Side-chain swaps in a minibinder against a bacterial ABM domain-containing protein

The target is a bacterial ABM domain-containing protein, modelled with this sequence: MIVLTGILRCATQAEADIVRRLLPEHTRLTHAETGCLAFEVTVTDDPLIWRVEEQFSDRETFAAHQQRTRASAWGEATRAIVREYEITEVNAE

The starting minibinder is: SAAAALAALSPKERREYKRDLAGALKYLAREMRKQGYSKREIRKAKKFIRRLYAPLLQKFPPKEVARIVNKMLRAALKGNVTTLGKKNIFQ

Predicted structure:
């Protein structure tokens, strides 16, 4: 199981507006991925800071998510947004 | 969202969720104390488990969330945890 926690740190309101506009479809597509156990991106009390929580079955399904995301409208539009993440792997064996 | 999924639980499901989370945290703390972990380390691990639990309700009922988390806890207590790093990555 892969667990990702952290934030998107928007530098400007324009970056936060991009997140707000594109996030619903990105979330829908991510939940439809076979290995996605949980995915949530939510704004904090600071309108520029978005909390990120993700859980995937394994490294392979997480890598597939990253590949789809990189090529998506979300990946293209949010490329410059700073990400501060911690990634943990918990293996059953 | 995790908040919406939690709010949508029936009263019975909400009691089940709360019981299962409390049980998982108690199990984790007991096993970590047996292994000689400090109170600070146990507190950090509990915080991590609380953070994982509710988001799973977006896709799974409370019973399945409990199964997923308990399997993960057993693996973690055997030392099967790897930090993959902190990265600026696409999500």
């Amino acid at each position: 199981m892969i667990v990702l926690t952290g934030i998107l740190r928007c530098a400007t309101q324009a970056e936060a507006d991009i997140v707000r506009r594109l996030l619903p479809e990105h979330t829908r597509l991510t939940h439809a991925e076979t290995g996605c156990l949980a995915f949530e991106v939510t704004v904090t009390d600071d309108p520029l800071i978005w909390r990120v929580e993700e859980q995937f079955s394994d490294r392979e399904t997480f890598a597939a998510h990253q590949q789809r995301t990189r090529a998506s409208a979300w990946g293209e539009a949010t490329r410059a947004i700073v990400r501060e993440y911690e990634i943990t792997e918990v293996n059953a064996e | 969202s995790a908040a919406a999924a939690l709010a949508a639980l029936s009263p019975k499901e909400r009691r089940e969720y709360k019981r299962d989370l409390a049980g998982a945290l108690k199990y984790l703390a007991r096993e970590m104390r047996k292994q000689g972990y400090s109170k600070r380390e146990i507190r950090k691990a509990k915080k991590f488990i609380r953070r994982l639990y509710a988001p799973l309700l977006q896709k799974f009922p409370p019973k399945e969330v409990a199964r997923i988390v308990n399997k993960m806890l057993r693996a973690a207590l055997k030392g099967n945890v790897t930090t993959l790093g902190k990265k600026n990555i696409f999500q």

None of these binders has been made or assayed, so every structure and binding effect described here is a computed prediction.

Problem: Binder Ile89 lies in the loop that forms the C-terminal tail. What does Ile89Val do?

Solution: Predicted affinity is about the same. Ile89 only grazes target Arg83, and the shorter valine finds no lasting contact, so there seems little to lose. The starting design remains the parent, the best design so far and the one on which each variant is built.

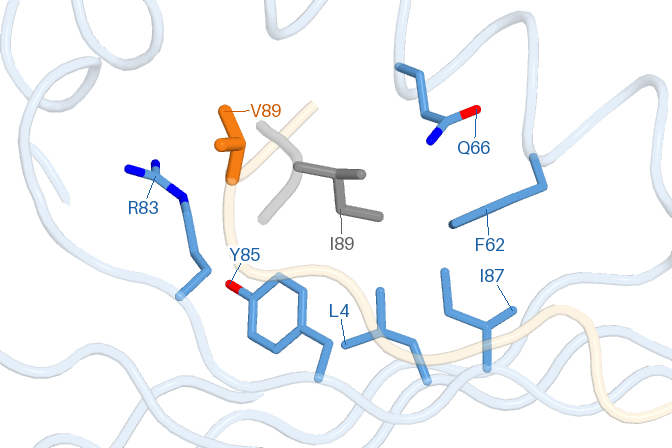
Ile89Val near target Arg83, Tyr85 and Ile87, with the old side chain gray, the new one orange and target residues blue. Each close-up shows one of several predicted models, with close polar atoms joined by dashes; the text follows the consensus of the predictions, so the two can differ.

Problem: What about a longer, more flexible side chain there, Ile89Met?

Solution: The swap is predicted to be harmless. Methionine reaches the ring of target Tyr85, but that contact brings no clear benefit, and the parent is unchanged.

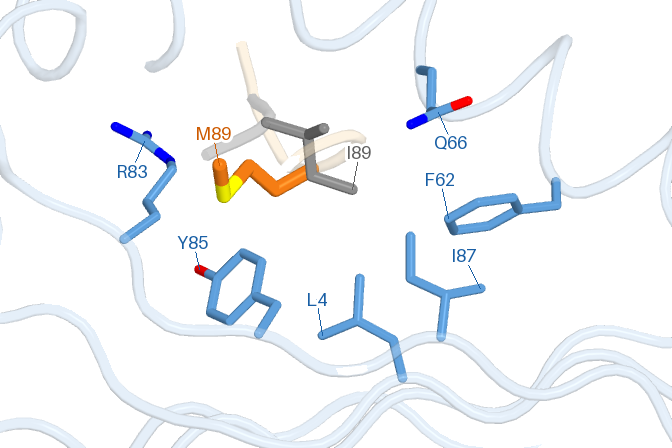
Ile89Met near target Arg83, Tyr85 and Ile87.

Problem: Lys87Gly removes a side chain just after the binder's strand. How does the variant fare?

Solution: The modelled interaction gets stronger, and this variant becomes the parent. Lys87 merely brushes target Arg83 and Tyr85, whereas Gly87 forms a backbone-to-backbone hydrogen bond with Tyr85, extending the binder's pairing with the target's C-terminal strand. The rest of the tail engages too: binder Ile89 packs against target Ile87, binder Phe90 meets target Gly75, and binder Gln91 hydrogen-bonds to target Glu54. Glycine allows backbone angles that other residues resist, which may let the tail settle this way.

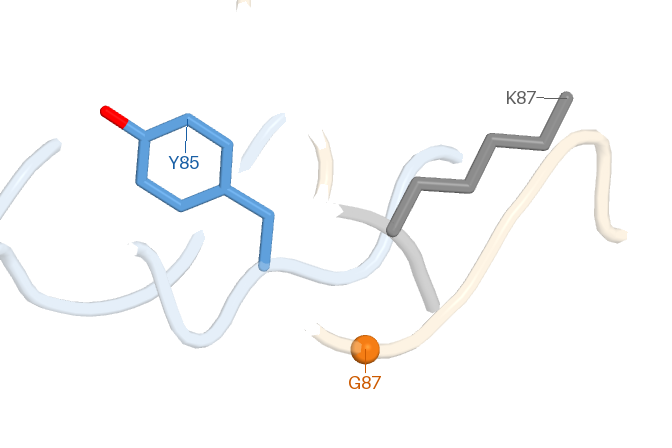
Lys87Gly beside target Tyr85.

Problem: What follows from Ala2Arg, which puts a positive charge at the start of the binder's first helix?

Solution: Predicted affinity is much lower. Arginine keeps alanine's backbone hydrogen bond to target Glu40 and adds packing and a salt bridge with it. Elsewhere, however, binder Gln58 loses its hydrogen bond to the backbone of target Phe39, and binder Gln91 leaves target Leu4. The new ion pair may come at the price of a shifted fit. Ala2 stays.

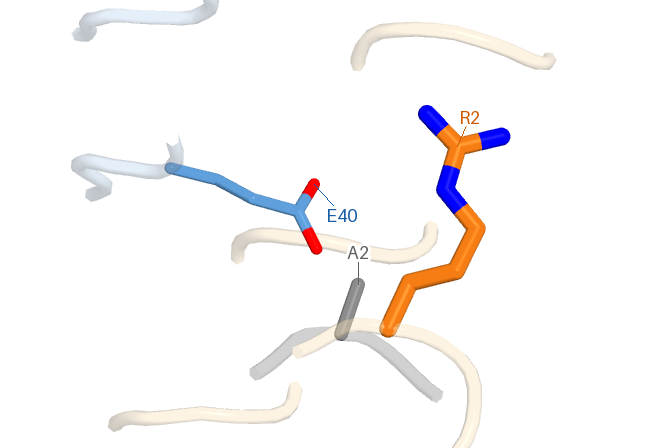
Ala2Arg beside target Glu40.

Problem: Met72Phe places an aromatic ring in the binder's fourth helix. What is the effect?

Solution: This swap is predicted to be harmful and is set aside. Phenylalanine keeps methionine's contacts with target Met1 and Val90 and adds target Val3. The ring looks chemically suited to this nonpolar patch, so the contacts do not explain the decline.

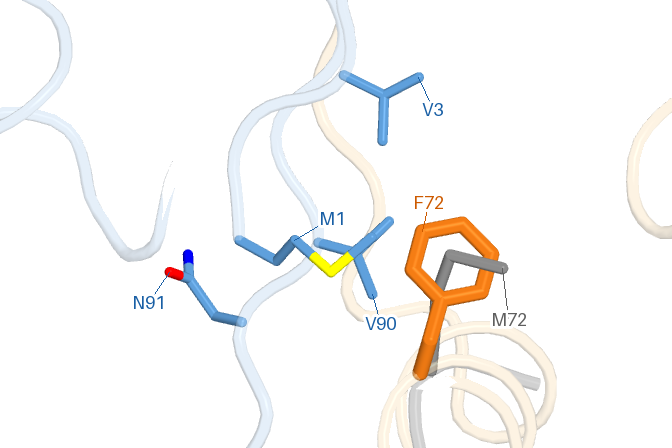
Met72Phe among target Met1, Val3, Val90 and Asn91.

Problem: With Gly87 in place, how does the tail respond to the small, polar swap Ile89Ser?

Solution: The modelled interaction gets weaker. In this parent, Ile89 rests on target Tyr85 and Ile87, and serine holds on to neither. Binder Asn88 also loses its hydrogen bond to the backbone of target Arg83, while binder Phe90 and Gln91 let go of target Gly75 and Glu54, respectively. Isoleucine, which is kept, now appears to anchor its neighbours.

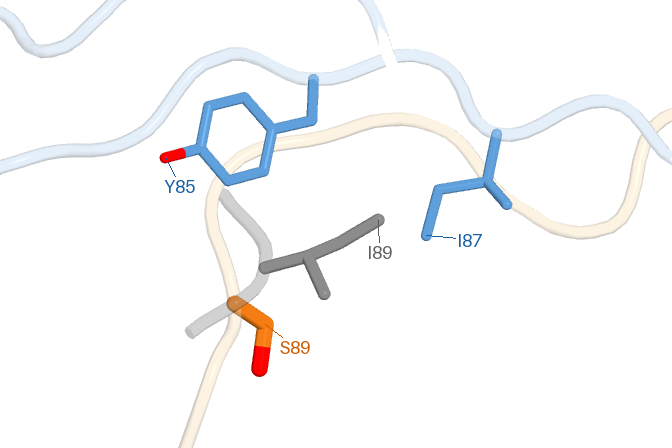
Ile89Ser beside target Tyr85 and Ile87.

Problem: What happens when the fourth helix and the tail change together, in Met72Phe/Ile89Val?

Solution: Predicted affinity is lower, and neither swap is kept. Phe72 again adds target Val3. Val89 forms a backbone hydrogen bond with target Arg83 but gives up the packing on target Tyr85 and Ile87. Binder Arg51, Asn88 and Phe90 each lose a contact as well. Since Met72Phe is unfavorable alone, valine's share is uncertain.

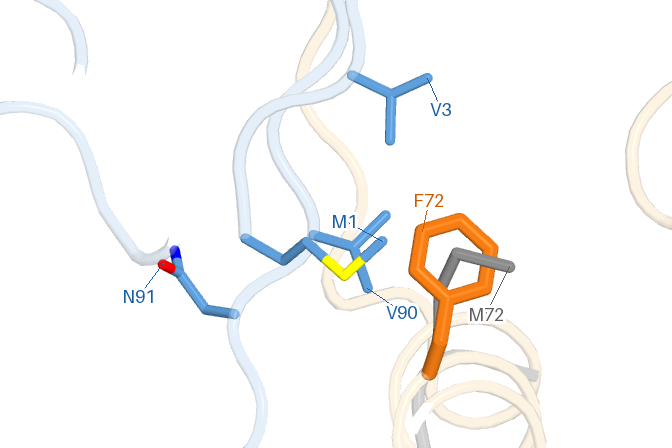
The Met72Phe swap of this pair, with target Met1, Val3, Val90 and Asn91.

Problem: Gln58Asp/Lys59Asn shortens two neighbours at the end of the binder's third helix. What does that do?

Solution: The pair is predicted to be very harmful and is dropped. In the parent, Gln58 hydrogen-bonds to the backbone of target Phe39. Lys59 bonds to the backbone of target His31 and Cys36 and lies against His31 and Leu37. The variant cannot be placed reliably on the target, so its contacts are unknown. Shorter side chains may fail to reach, and the more negative charge may be unwelcome near target Glu40, but the two swaps cannot be separated.

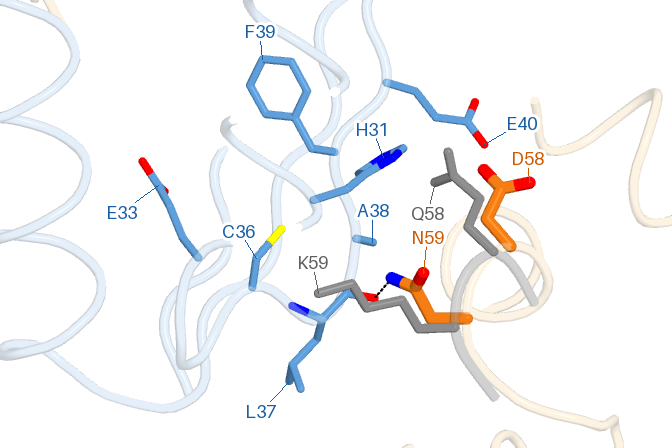
Gln58Asp/Lys59Asn with target His31, Cys36, Leu37, Phe39 and Glu40.

Problem: Phe48Ile/Leu56Met exchanges nonpolar residues along the third helix. How does it compare with the parent?

Solution: The modelled interaction weakens. Phe48 touches target Val3, while isoleucine makes no stable contact. Met56 keeps leucine's contact with target Gln55 but trades target Leu37 for Met1. Binder Lys59 also leaves Leu37, though it gains a hydrogen bond to the backbone of target Glu33, and binder Arg51 leaves target Thr5. Poorer coverage of nonpolar surface is a plausible cause, with either swap possibly responsible. The parent stands.

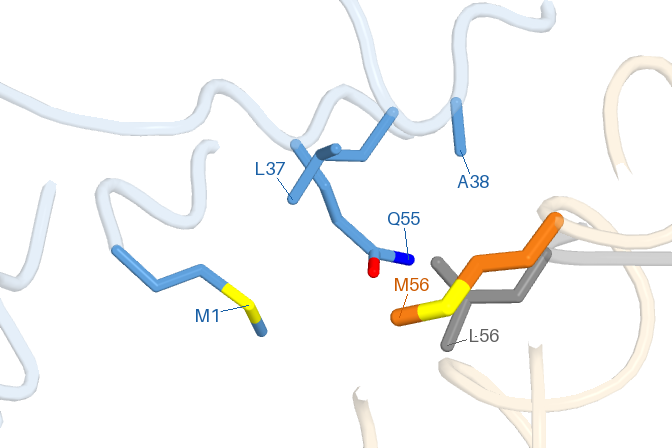
Leu56Met among target Met1, Leu37, Ala38 and Gln55.

Problem: How does a large aromatic residue in the tail, Ile89Tyr, fare?

Solution: Predicted affinity is lower, so isoleucine stays. Tyrosine abandons target Tyr85 and Ile87 and only skims Arg83. Binder Phe90 loses target Gly75, and binder Gln91 loses its hydrogen bonds to target Glu54 and His65. As with serine, a poor fit here seems to loosen the surrounding tail.

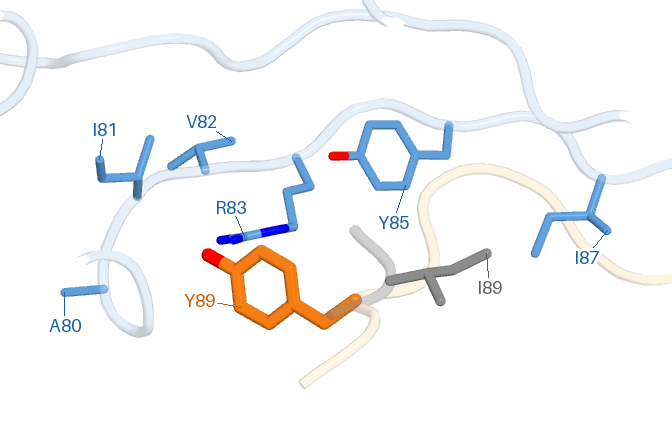
Ile89Tyr near target Val82, Arg83, Tyr85 and Ile87.

Problem: Arg51Trp/Gln91Trp puts tryptophan in the third helix and at the binder's C-terminus. What results?

Solution: The modelled interaction gets much weaker. Trp51 still packs on target Thr5 and Glu53 and avoids the like charge of the target's own Arg51, but a hydrogen bond replaces the salt bridge to Glu53. Trp91 lies against target Gln66, Thr69 and Arg70, giving up glutamine's packing on target Leu4 and Tyr85 and its hydrogen bonds to Glu54 and His65. Losses at either site could matter, and both swaps are discarded.

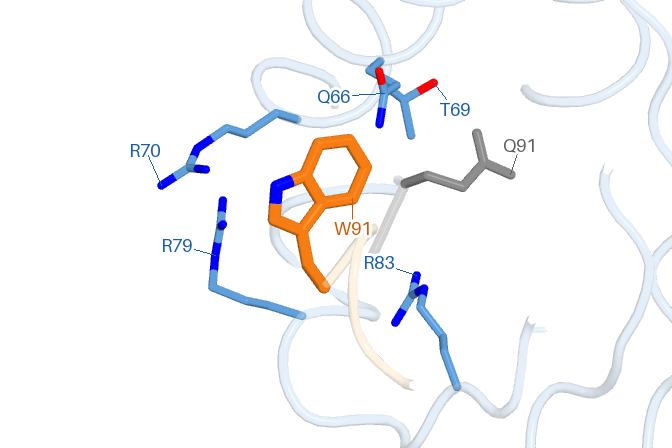
Gln91Trp near target Gln66, Thr69 and Arg70, with the old binder laid onto the new pose.

Problem: What is the effect of Phe48Ile/Ile89Leu, which keeps both positions nonpolar?

Solution: Together the swaps are predicted to be harmful, and the parent is retained. Ile48 again loses target Val3, and Leu89 holds target Ile87 but not Tyr85. Binder Pro55 gains a contact with target Glu53, apparently too little to compensate. Shape seems to matter as well as nonpolar character, though neither swap is isolated.

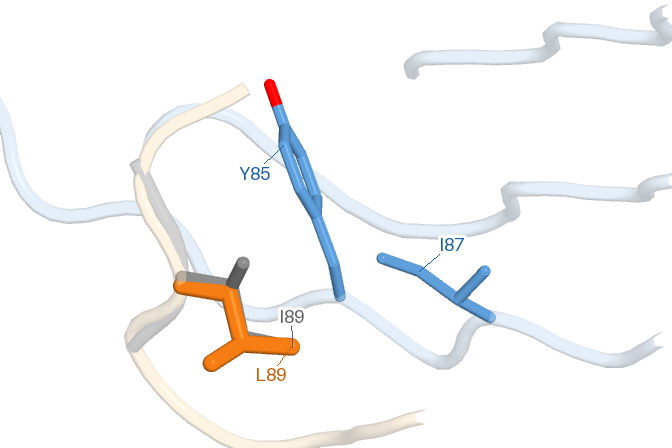
Ile89Leu beside target Tyr85 and Ile87.

Problem: Pro55Met/Met72Phe alters the third and fourth helices. How does this variant do?

Solution: Predicted affinity is much higher, and both swaps join Gly87 in the new parent. Pro55 makes only glancing contact, whereas Met55 lies across target Ala38, Phe39, Glu40 and Glu53. Phe72 adds target Val3 as before. Binder Arg51 gains a salt bridge to target Glu40, binder Lys59 bonds to the backbone of target Glu33, and binder Leu84 reaches target Arg59. In exchange, binder Arg51 leaves target Thr5, and binder Leu52 loses target Val3 and its backbone hydrogen bond to target Gln55.

Replacing proline plausibly fills a gap and relaxes the helix, since proline cannot donate a backbone hydrogen bond. Met72Phe alone is unfavorable, which points toward position 55, but Pro55Met is not tried separately and the two may cooperate.

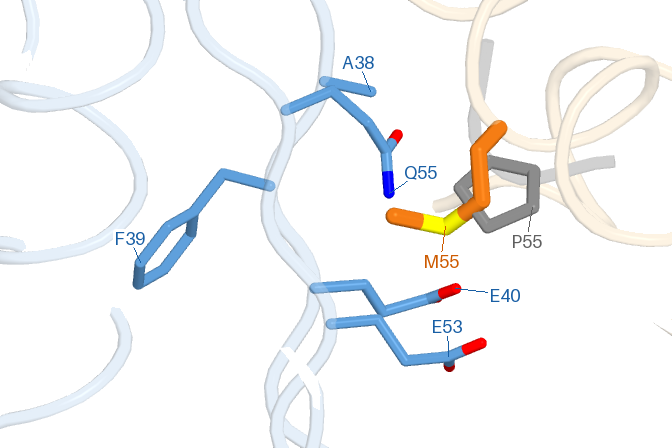
Pro55Met with target Ala38, Phe39, Glu40, Glu53 and Gln55.

Problem: What does a branched side chain do at that third-helix position, in Met55Leu?

Solution: The modelled interaction is about as strong as before, and Met55 stays. Leucine retains target Glu40 and Glu53 but not Ala38 or Phe39, and binder Asn88 loses its backbone pairing with target Arg83. Those contacts appear dispensable here, so methionine's full reach may not be needed.

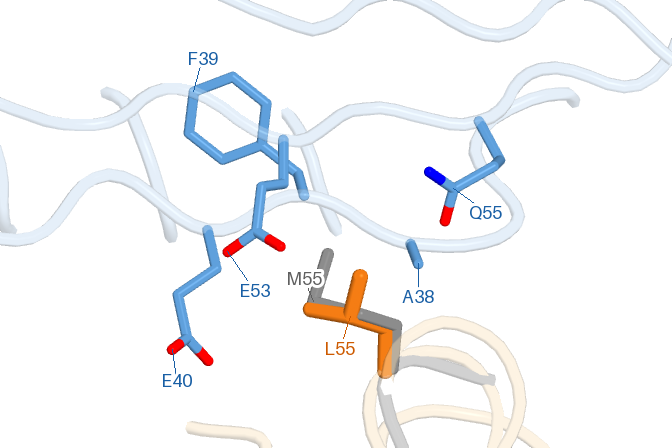
Met55Leu with target Ala38, Phe39, Glu40 and Glu53.

Problem: Gln58Lys/Gln91Thr replaces glutamines in the third helix and the tail. What is the outcome?

Solution: Predicted affinity is far lower, and the pair is dropped. Position 58 leaves target His31 for a salt bridge with target Glu40. Thr91 keeps target Leu4 and adds Phe62 and Gln66, but loses Tyr85 and the hydrogen bond to Glu54. Binder Ala2 loses its bond to Glu40, binder Met55 leaves target Phe39, and binder Phe72 leaves target Val3. This variant alone cannot show which swap matters more.

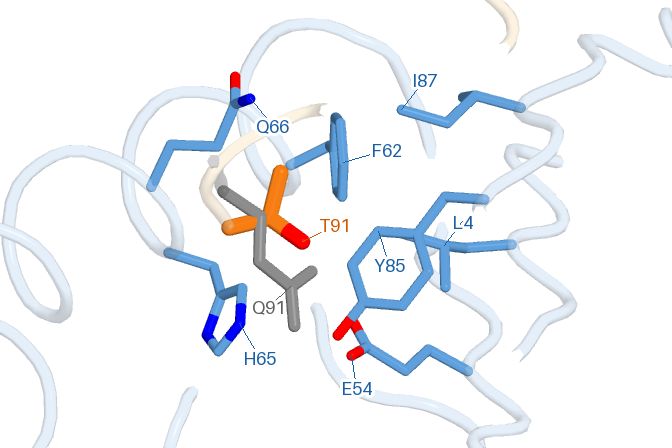
Gln91Thr among target Leu4, Glu54, Phe62, Gln66 and Tyr85.

Problem: How does the third helix respond to an aromatic ring, in Met55Tyr?

Solution: The swap is predicted to be very harmful. Met55 fits against target Ala38, Phe39, Glu40 and Glu53, but with tyrosine no trustworthy arrangement of the complex emerges. Since leucine is tolerated, the ring is probably too bulky or rigid for the space. Methionine is kept.

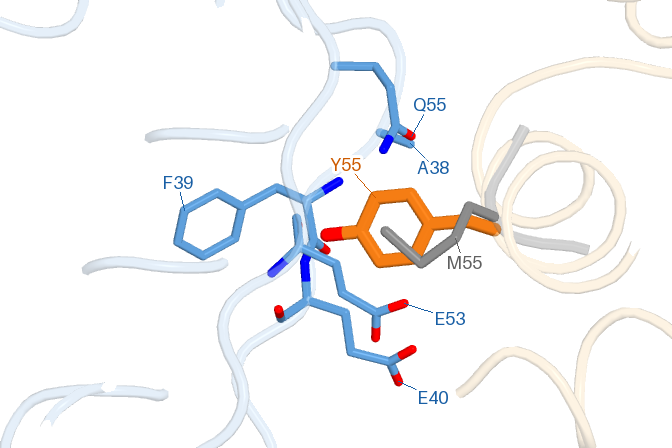
Met55Tyr near target Ala38, Phe39, Glu40 and Glu53, with the variant laid onto the parent's pose.

Problem: What does Gln58Lys do by itself?

Solution: The modelled interaction gets much weaker, so the swap is not kept. Lysine again trades target His31 for a salt bridge with Glu40. Once more, binder Ala2 loses its bond to Glu40 and binder Met55 leaves target Phe39. Binder Phe48 also loses target Val3, while binder Val81 gains target Thr88. Lysine may compete for a glutamate that already has partners. This swap could account for the earlier decline with Gln91Thr, leaving threonine's own effect unknown.

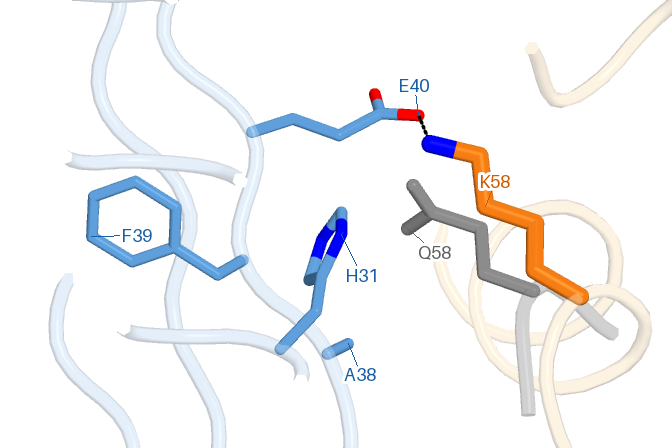
Gln58Lys with target His31, Ala38, Phe39 and Glu40.

The best design overall carries Pro55Met/Met72Phe/Lys87Gly and has a confidently modelled interface, with predicted affinity much higher than at the start. Its sequence is: SAAAALAALSPKERREYKRDLAGALKYLAREMRKQGYSKREIRKAKKFIRRLYAMLLQKFPPKEVARIVNKFLRAALKGNVTTLGKGNIFQ

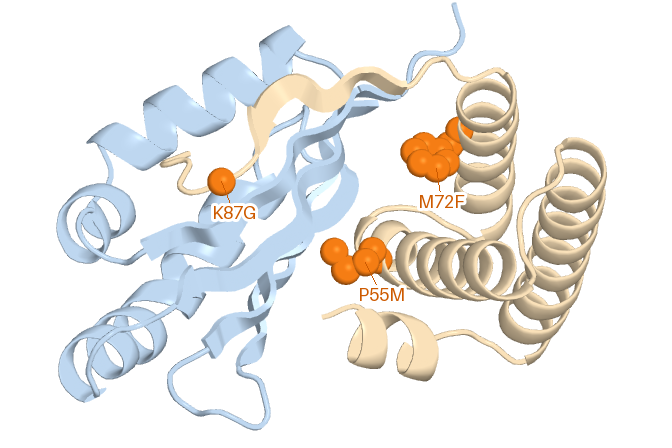
The whole final complex, with the target pale blue, the binder pale orange and the changes Pro55Met/Met72Phe/Lys87Gly as orange spheres.

The predictions favor a binder that pairs its backbone with the target's C-terminal strand, through binder Asn80, Thr82, Leu84, Gly85, Gly87 and Asn88. Glycine is preferred to lysine at 87. With it in place, isoleucine at 89 covers target Tyr85 and Ile87, while serine and tyrosine do worse. Binder Phe90 and Gln91 complete the tail's contacts with packing and a hydrogen bond to target Glu54.

On the binder's helices, the predictions favor a medium-sized nonpolar residue at 55, methionine or leucine, and disfavor tyrosine there. Binder Phe48, Leu56 and Phe72 cover nonpolar surface formed by target Met1, Val3, Leu37 and Val90, although Phe72 is part of a gain only when Pro55 is also replaced. Binder Arg51 supplies a positive charge for target Glu40 and Glu53, and binder Lys59 a long hydrogen-bond donor for the target backbone. The evidence for positions 48, 51, 56, 59 and 91 comes only from paired swaps. Finally, the predictions favor keeping alanine at 2 and neutral glutamine at 58: a positive residue at either site gains a salt bridge to target Glu40, yet predicted affinity falls sharply.